Mutating a minibinder against ribosomal protein uS15

The target is small ribosomal subunit protein uS15 from Picrophilus torridus.

Target sequence: MARMHTRKRGRSGSKRIEVRERPSWIQYSDDEIKEMIVKMRKQGMTKSMIGIRLRDQYAIPGTRPVLHMKLGQVLKENNLESDVPEDLQALIERYKRAMKHLSLNKHDMNNKRKAQLIMSKMLRLIRYYKRTSRLPQDWSLERVLQ

Starting binder sequence: DDVEDELEDTLEEILEVAAENENVSYDDFKMIFELMILGNDSPPEKLPKILEMAKEMLEKIRSQ

Backbone model:
């Protein structure tokens, strides 16, 4: 019969060893990890892809166990929290709603004008963010609008 | 350069005319957007052809 438990599962017997210090296999400082995250985000990677890259290429299991911060918090400190810049994301969402409405109400002239103004703003902003490396050069609006 | 500027001007005029023209079909409206995306994403060597397409679209819309 095996299992007992003594049960020092209580506080004295069980070690709550969460790794409060960085895991020993991590070769990078907190600042270096943050710089990696910022660089990957500026290259246009989503939060999901950044997490996968940290794990697969750099052996970093996640930001929370190592930095004690969510990935979103790291990005927020650097004004990079969304996968696309906030103003572009908002325009994309407005455009999608306007085009959905237009597909159902094809002769709504006010909505046609709104959709055109939104598209014009999106394209100017995309060019700006590609020029400043906030979006990758191969970033595609059409694929996002699918 | 001159081709890029002319393309931008032509596309903006297409938008203005199309927004005020009730006869512009939904399909033509989407094609205008596809042309704008193509112009934004294309290398400079393709821009003269895209400008030709934009001018044809503008004339089509004005004739409606």
């Amino acid at each position: 019969m095996a299992r007992m438990h003594t049960r020092k599962r209580g506080r004295s017997g069980s070690k709550r060893i969460e790794v409060r210090e960085r895991p020993s296999w991590i070769q990078y400082s907190d600042d270096e990890i943050k710089e990696m995250i910022v660089k990957m985000r500026k290259q246009g990677m989503t939060k999901s892809m950044i997490g996968i890259r940290l794990r697969d290429q750099y052996a970093i299991p996640g930001t929370r166990p190592v930095l004690h911060m969510k990935l979103g918090q790291v990005l927020k400190e650097n004004n990079l929290e969304s996968d696309v810049p906030e103003d572009l994301q908002a325009l994309i969402e407005r455009y999608k709603r306007a085009m959905k409405h237009l597909s159902l109400n094809k002769h709504d002239m006010n909505n046609k004008r709104k959709a055109q103004l939104i598209m014009s703003k999106m394209l100017r902003l995309i060019r700006y963010y590609k020029r400043t490396s906030r979006l990758p050069q191969d970033w595609s609006l059409e694929r996002v609008l699918q | 350069d001159d081709v890029e500027d002319e393309l931008e001007d032509t596309l903006e005029e297409i938008l203005e005319v199309a927004a005020e023209n009730e006869n512009v079909s939904y399909d033509d409206f989407k094609m205008i957007f596809e042309l704008m995306i193509l112009g934004n994403d294309s290398p400079p060597e393709k821009l003269p052809k895209i400008l030709e397409m934009a001018k044809e679209m503008l004339e089509k819309i004005r004739s409606q």

All structures and binding effects here are computed estimates that await experimental testing.

1. The binder mutations p.Leu15His and p.Ile37Tyr together lower predicted affinity. Originally, Leu15 rests against target Gln116 and Ile37 against target Leu141. The mutant cannot be placed reliably on the target, perhaps because more polar rings fit poorly where aliphatic side chains sat. The starting design remains the incumbent.

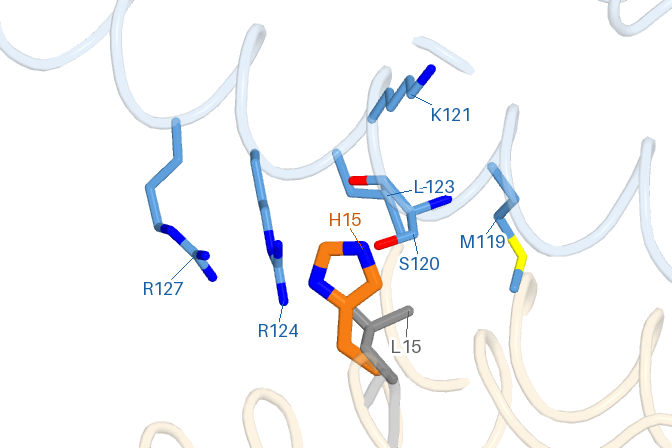
The p.Leu15His site, with the old binder overlaid on the new pose, shows the old side chain in gray, the new in orange, and target residues including Met119, Ser120 and Leu123 in blue. In every panel, a dashed line is a polar contact in that particular model; a bond that most other predictions lack is treated as absent in the text.

2. Combining p.Ala19Val with p.Glu20Asn is predicted to be advantageous. Ala19 makes a backbone hydrogen bond to target Gln116, whereas Val19 packs against both Arg113 and Gln116, plausibly covering their nonpolar stems. Position 20 gives up a glancing contact with target Met109, and binder Ile37 and Asp41 gain contacts with target Leu145 and Leu141, respectively. Both mutations are carried forward.

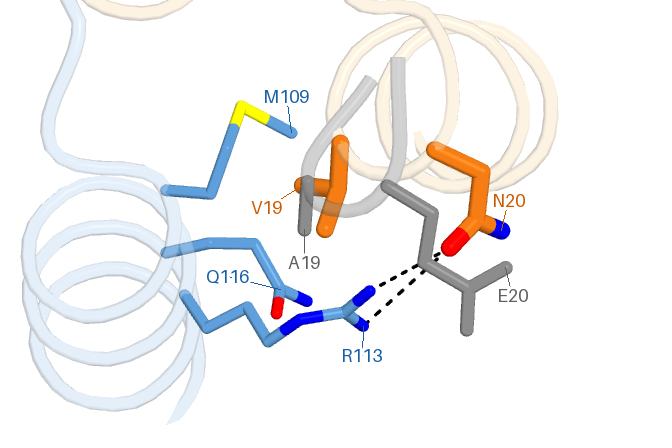
Mutations p.Ala19Val and p.Glu20Asn appear with target Met109, Arg113 and Gln116.

3. With p.Asn20Trp and p.Asn40Phe, predicted affinity is essentially unchanged. Trp20 reaches target Arg113, and Phe40 extends from target Leu123 to Ile126 and Arg127. Binder Glu22, Met36 and Ile37 each lose contact area, which may cancel what the large rings add. The incumbent stays.

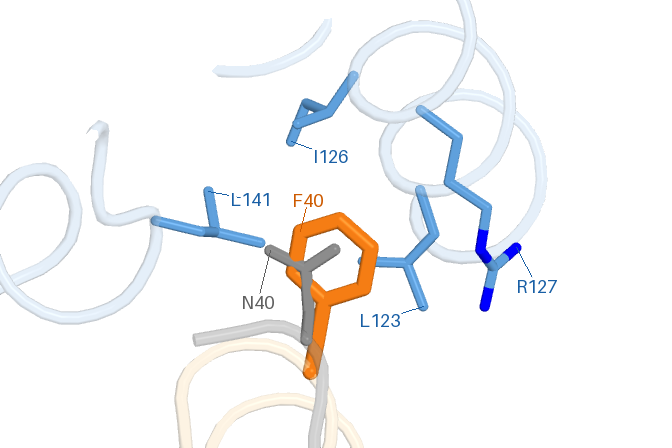
Target Leu123, Ile126, Arg127 and Leu141 are drawn around p.Asn40Phe.

4. The pair p.Lys30Tyr and p.Asn40Phe is disfavored by the calculation. In the incumbent, Lys30 lies against target Met99 and Asn40 against target Leu123, but the mutant has no dependable binding geometry. Since mutant 3 tolerates Phe40, suspicion falls on Tyr30, although it is not tested alone.

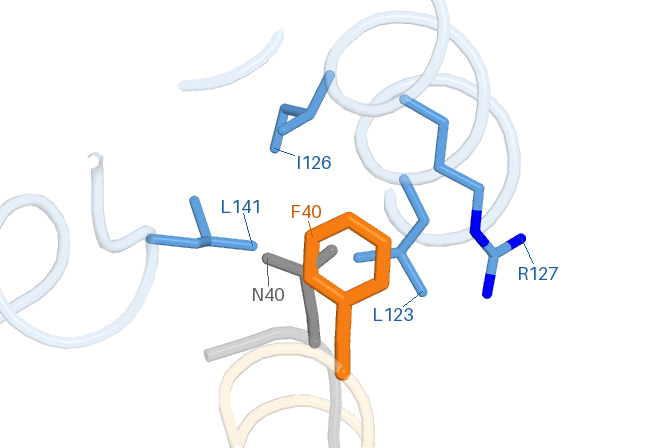
Here p.Asn40Phe is shown beside target Leu123, Ile126, Arg127 and Leu141.

5. Introducing p.Phe29Tyr and p.Asp41Ile makes predicted binding much weaker, and the modelled complex becomes uncertain. Phe29 normally meets target Leu102 and Lys112, while Asp41 hydrogen-bonds to target Ser140 and the backbone of Leu141 and Glu142. An isoleucine side chain cannot make those bonds, and the tyrosine hydroxyl may be costly to bury, so either could be responsible.

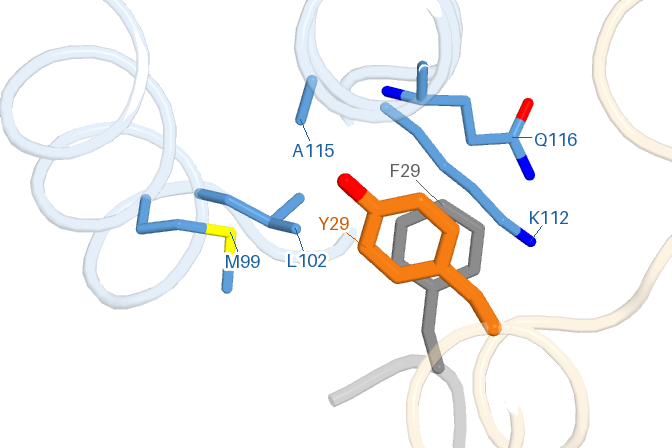
The view of p.Phe29Tyr includes target Leu102, Lys112 and Ala115.

6. Together, p.Val19Asp and p.Met36Ile are predicted to be severely damaging. Val19 had rested on target Arg113 and Gln116, and Met36 on target Met119 and Leu123; no trustworthy arrangement emerges for their replacements. A charge at a packing site, or a β-branched residue replacing flexible methionine, could spoil the fit.

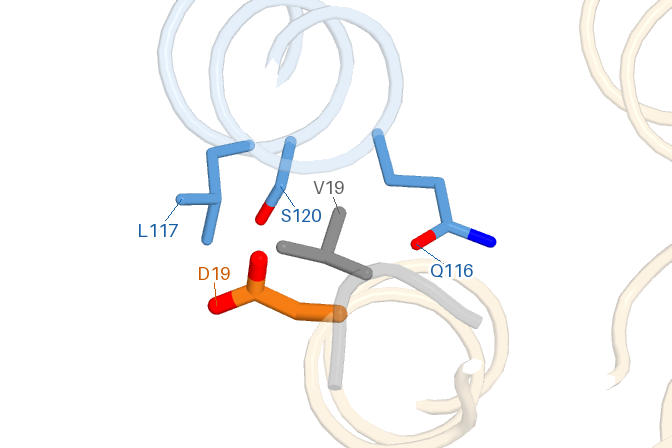
With the old binder overlaid on the new pose, p.Val19Asp appears near target Gln116, Leu117 and Ser120.

7. After p.Glu8Ile and p.Phe33Trp, predicted affinity falls. Ile8 still touches target Arg127 but loses the salt bridge that Glu8 made. Compared with Phe33, Trp33 keeps target Met99 and Met119 and gains Leu102, but leaves Tyr95, Ala115 and Gln116, suggesting that the larger ring sits less well. New salt bridges from binder Asp5 to target Arg127 and Arg131 apparently do not compensate.

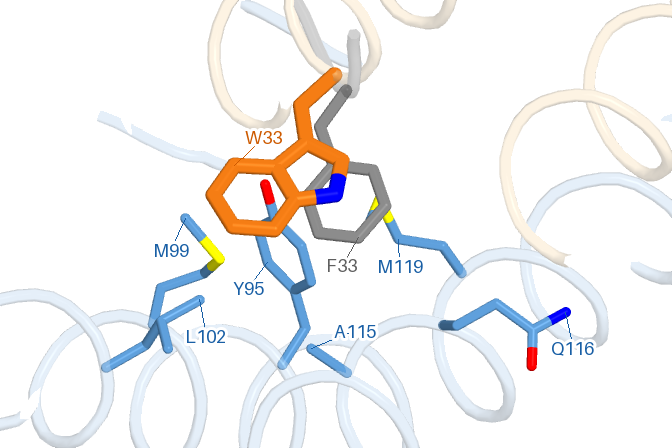
Target Tyr95, Met99, Leu102 and Met119 are among the residues surrounding p.Phe33Trp.

8. The mutant carrying p.Met36Lys and p.Asp41Asn has weaker predicted binding. Lys36 retains target Leu123 but loses Met119. Asn41 only grazes the target around Ser140 and Leu141, without the hydrogen bonds of Asp41. A carboxylate may suit this stretch of backbone better than an amide, despite nearby target Glu142, though the charge introduced at binder position 36 could also explain the decline.

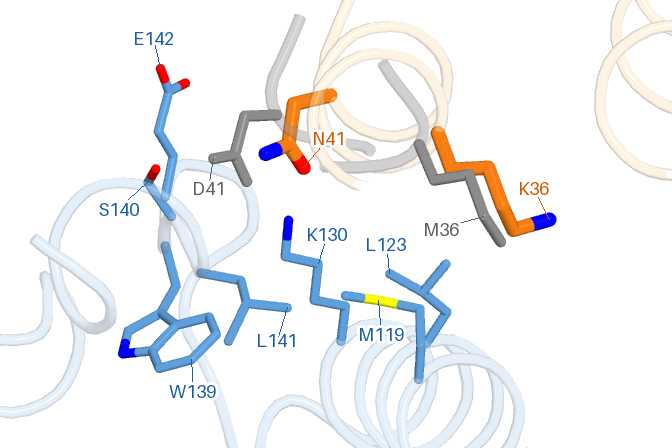
Mutations p.Met36Lys and p.Asp41Asn are displayed with target Met119, Leu123, Ser140 and Leu141.

9. With p.Asp1Gly and p.Asn40Val, predicted affinity rises. Where Asn40 touched only target Leu123, Val40 nestles against Leu123, Ile126 and Leu141 and makes a backbone hydrogen bond to target Lys130. Position 1 has no lasting contact in either form, so filling this hydrophobic patch is the likelier cause. Binder Glu22 slips off target Met109, but the mutant becomes the incumbent.

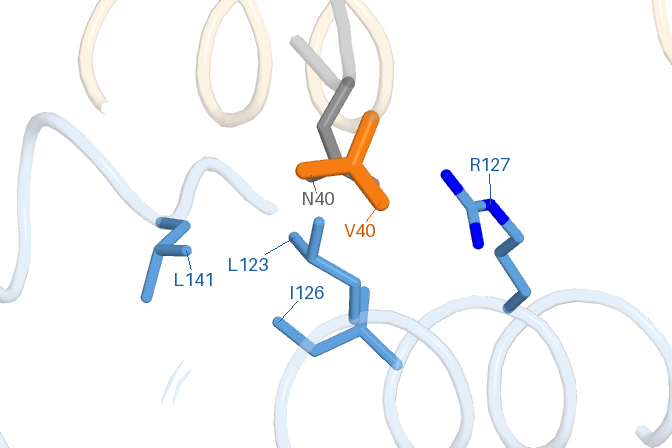
The close-up places p.Asn40Val among target Leu123, Ile126, Arg127 and Leu141.

10. The mutations p.Glu8Gln and p.Glu34Lys are predicted to be harmless but bring no gain, so neither is kept. Gln8 loses the salt bridge to target Arg127, while binder Asp5 forms one, possibly standing in for it. Position 34 stays clear of the target with either charge.

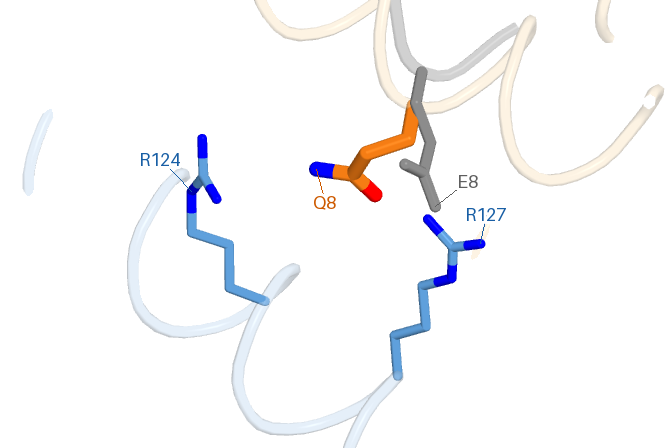
Target Arg124 and Arg127 accompany p.Glu8Gln.

11. Pairing p.Ile14Ala with p.Glu16Thr is strongly favored by the calculation. Neither original residue contacts the target consistently, nor does Ala14, but Thr16 hydrogen-bonds to target Gln116. Binder Val19 also reaches target Lys112 and binder Glu22 regains target Met109, while binder Val24 loses its backbone bond to Lys112. The threonine bond is a plausible contributor, though an indirect effect of Ala14 cannot be excluded. Both mutations enter the incumbent.

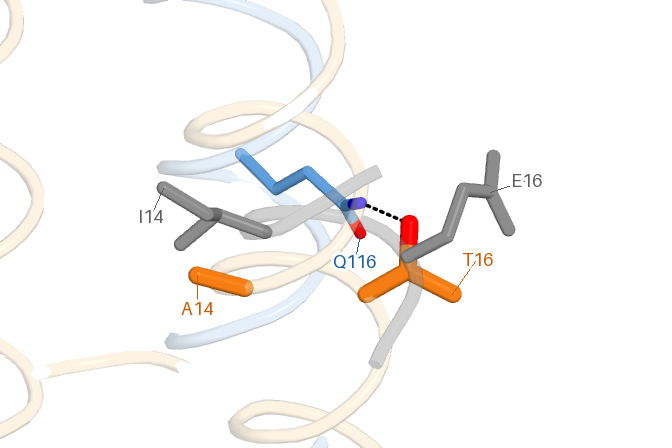
Mutations p.Ile14Ala and p.Glu16Thr are shown with target Gln116.

12. For p.Glu8Gln with p.Phe33Met, predicted affinity holds steady, and the incumbent is retained. Gln8 replaces the salt bridge to target Arg127 with a hydrogen bond, and binder Glu4 takes over the charge pairing. Met33 keeps target Ala115 and Met119 but loses Met99 and Gln116. Binder Phe29 picks up Met99, which may help compensate.

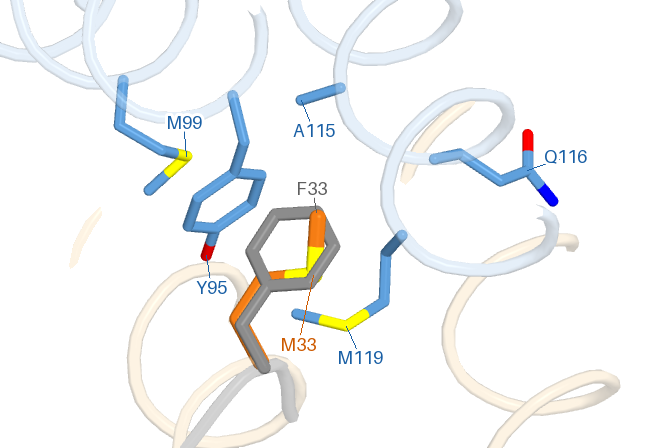
Around p.Phe33Met lie target Tyr95, Met99, Ala115, Gln116 and Met119.

13. Both p.Asp9Glu and p.Phe29Leu, made together, are predicted to be tolerated, without displacing the incumbent. Position 9 makes no persistent contact before or after. Leu29 keeps target Lys112 but no longer reaches Leu102, suggesting that an aromatic ring is dispensable here.

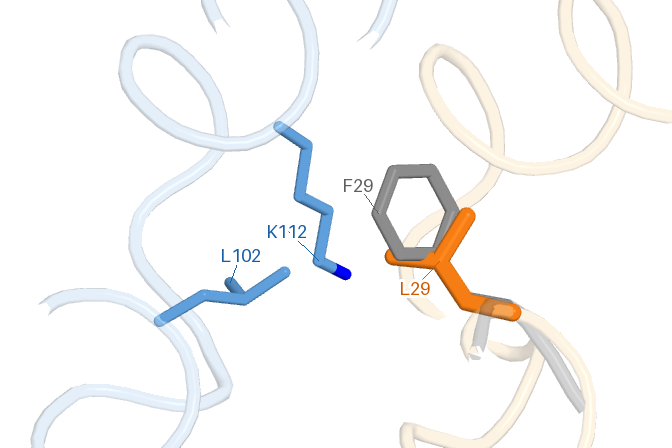
Target Leu102 and Lys112 are drawn beside p.Phe29Leu.

14. Adding p.Phe33Met and p.Lys49Glu leaves predicted binding about level, and neither is adopted. Met33 trades target Gln116 for Tyr95 while keeping Met99, Ala115 and Met119, as might be expected of a flexible hydrophobic side chain. Position 49, in the binder's third helix, remains outside the interface.

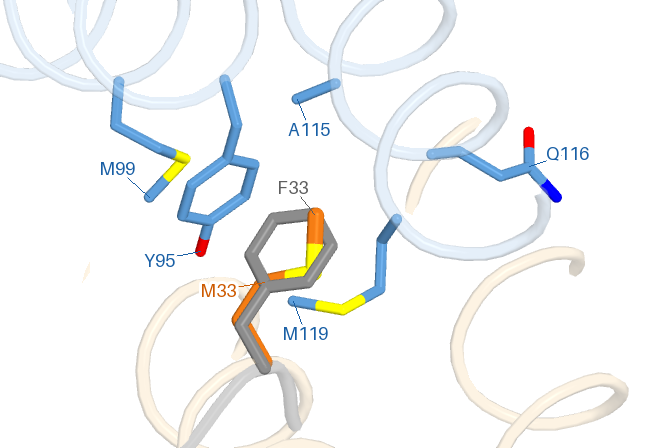
This view of p.Phe33Met includes target Tyr95, Met99, Ala115 and Met119.

15. The calculation is indifferent to p.Tyr26Phe with p.Gly39Ala, so the incumbent stands. Phe26 lies against target Leu102, Ser103 and Lys106 just as Tyr26 does, implying that the hydroxyl adds little. Neither residue at position 39 engages the target steadily.

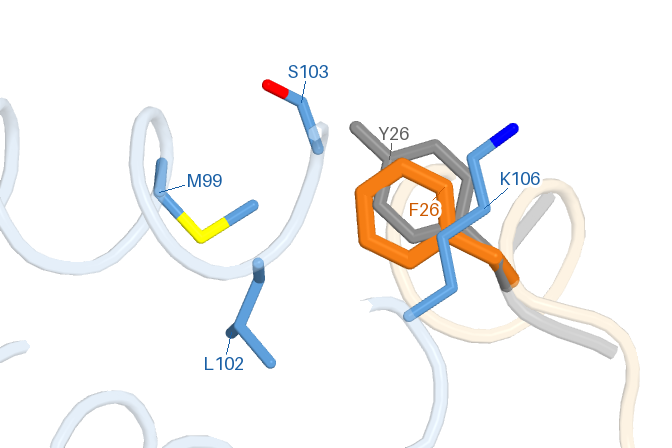
Mutation p.Tyr26Phe appears with target Met99, Leu102, Ser103 and Lys106.

16. Combining p.Tyr26Phe and p.Phe33Met is predicted to be neutral, and the pair is not kept. Phe26 preserves the tyrosine's contacts and adds target Met99. Met33 exchanges target Met99 and Gln116 for Tyr95 while holding Ala115 and Met119. Neighboring binder side chains seem able to share out this hydrophobic surface.

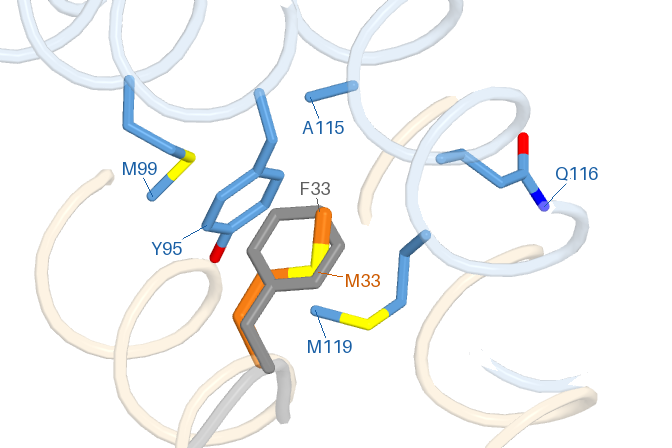
Target Tyr95, Met99, Ala115, Gln116 and Met119 frame p.Phe33Met.

17. With p.Val40Ile and p.Pro48Lys, predicted affinity hardly moves, leaving the incumbent in place. Ile40 retains the valine's contacts and also touches target Arg127, while position 48 stays off the target. Valine may already fill the patch adequately.

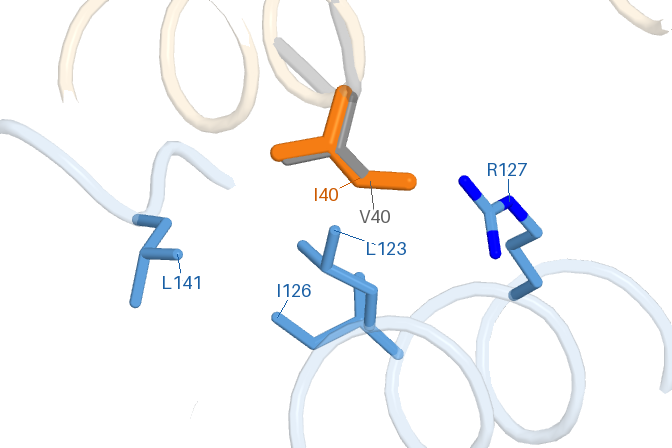
The p.Val40Ile site is shown with target Leu123, Ile126, Arg127 and Leu141.

18. Under p.Val19Asp and p.Phe29Asp, predicted affinity falls sharply. Both aspartates form salt bridges with target Lys112, and Asp19 hydrogen-bonds to target Gln116. However, the packing of Val19 disappears, position 29 loses target Leu102, and binder Thr16 loses its bond to Gln116. The salt bridges probably cannot repay the lost packing and the cost of stripping water from the carboxylates.

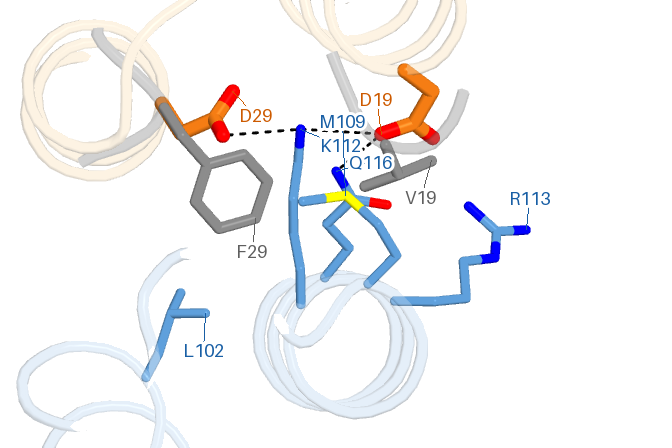
Mutations p.Val19Asp and p.Phe29Asp appear with target Leu102, Lys112, Arg113 and Gln116.

The best design overall is mutant 11, with much stronger predicted binding than the start and a confidently modelled interface. It carries p.Asp1Gly, p.Ile14Ala, p.Glu16Thr, p.Ala19Val, p.Glu20Asn and p.Asn40Val.

Final binder sequence: GDVEDELEDTLEEALTVAVNNENVSYDDFKMIFELMILGVDSPPEKLPKILEMAKEMLEKIRSQ

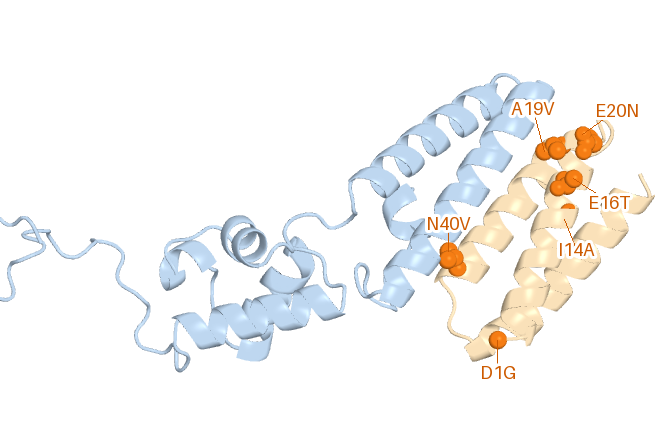
The final complex shows the target in pale blue, the binder in pale orange, and side chains that differ from the start as orange spheres.

The predictions favor a largely hydrophobic face on the binder's second helix. Tyr26, Phe29 and Phe33 cover the region of target Met99, Leu102 and Ala115, while binder Met36, Ile37 and Val40 cover target Met119, Leu123, Ile126 and Leu141. Phenylalanine at binder position 26, leucine at 29, methionine at 33 and isoleucine at 40 are tolerated. On the first helix, the favored design sets Leu15 and Val19 against target Gln116, with the valine also reaching Lys112 and Arg113.

The favored polar contacts are binder Thr16 to target Gln116 and binder Asp41 to target Ser140 and the adjoining backbone. Binder Glu8 appears replaceable when another acidic residue pairs with target Arg127. The predictions argue against charges at binder positions 19, 29 and 36, tryptophan at 33, loss of Asp41, and rings at 15, 30 and 37. Each preference is inferred from paired mutations, so its assignment to a single position remains tentative.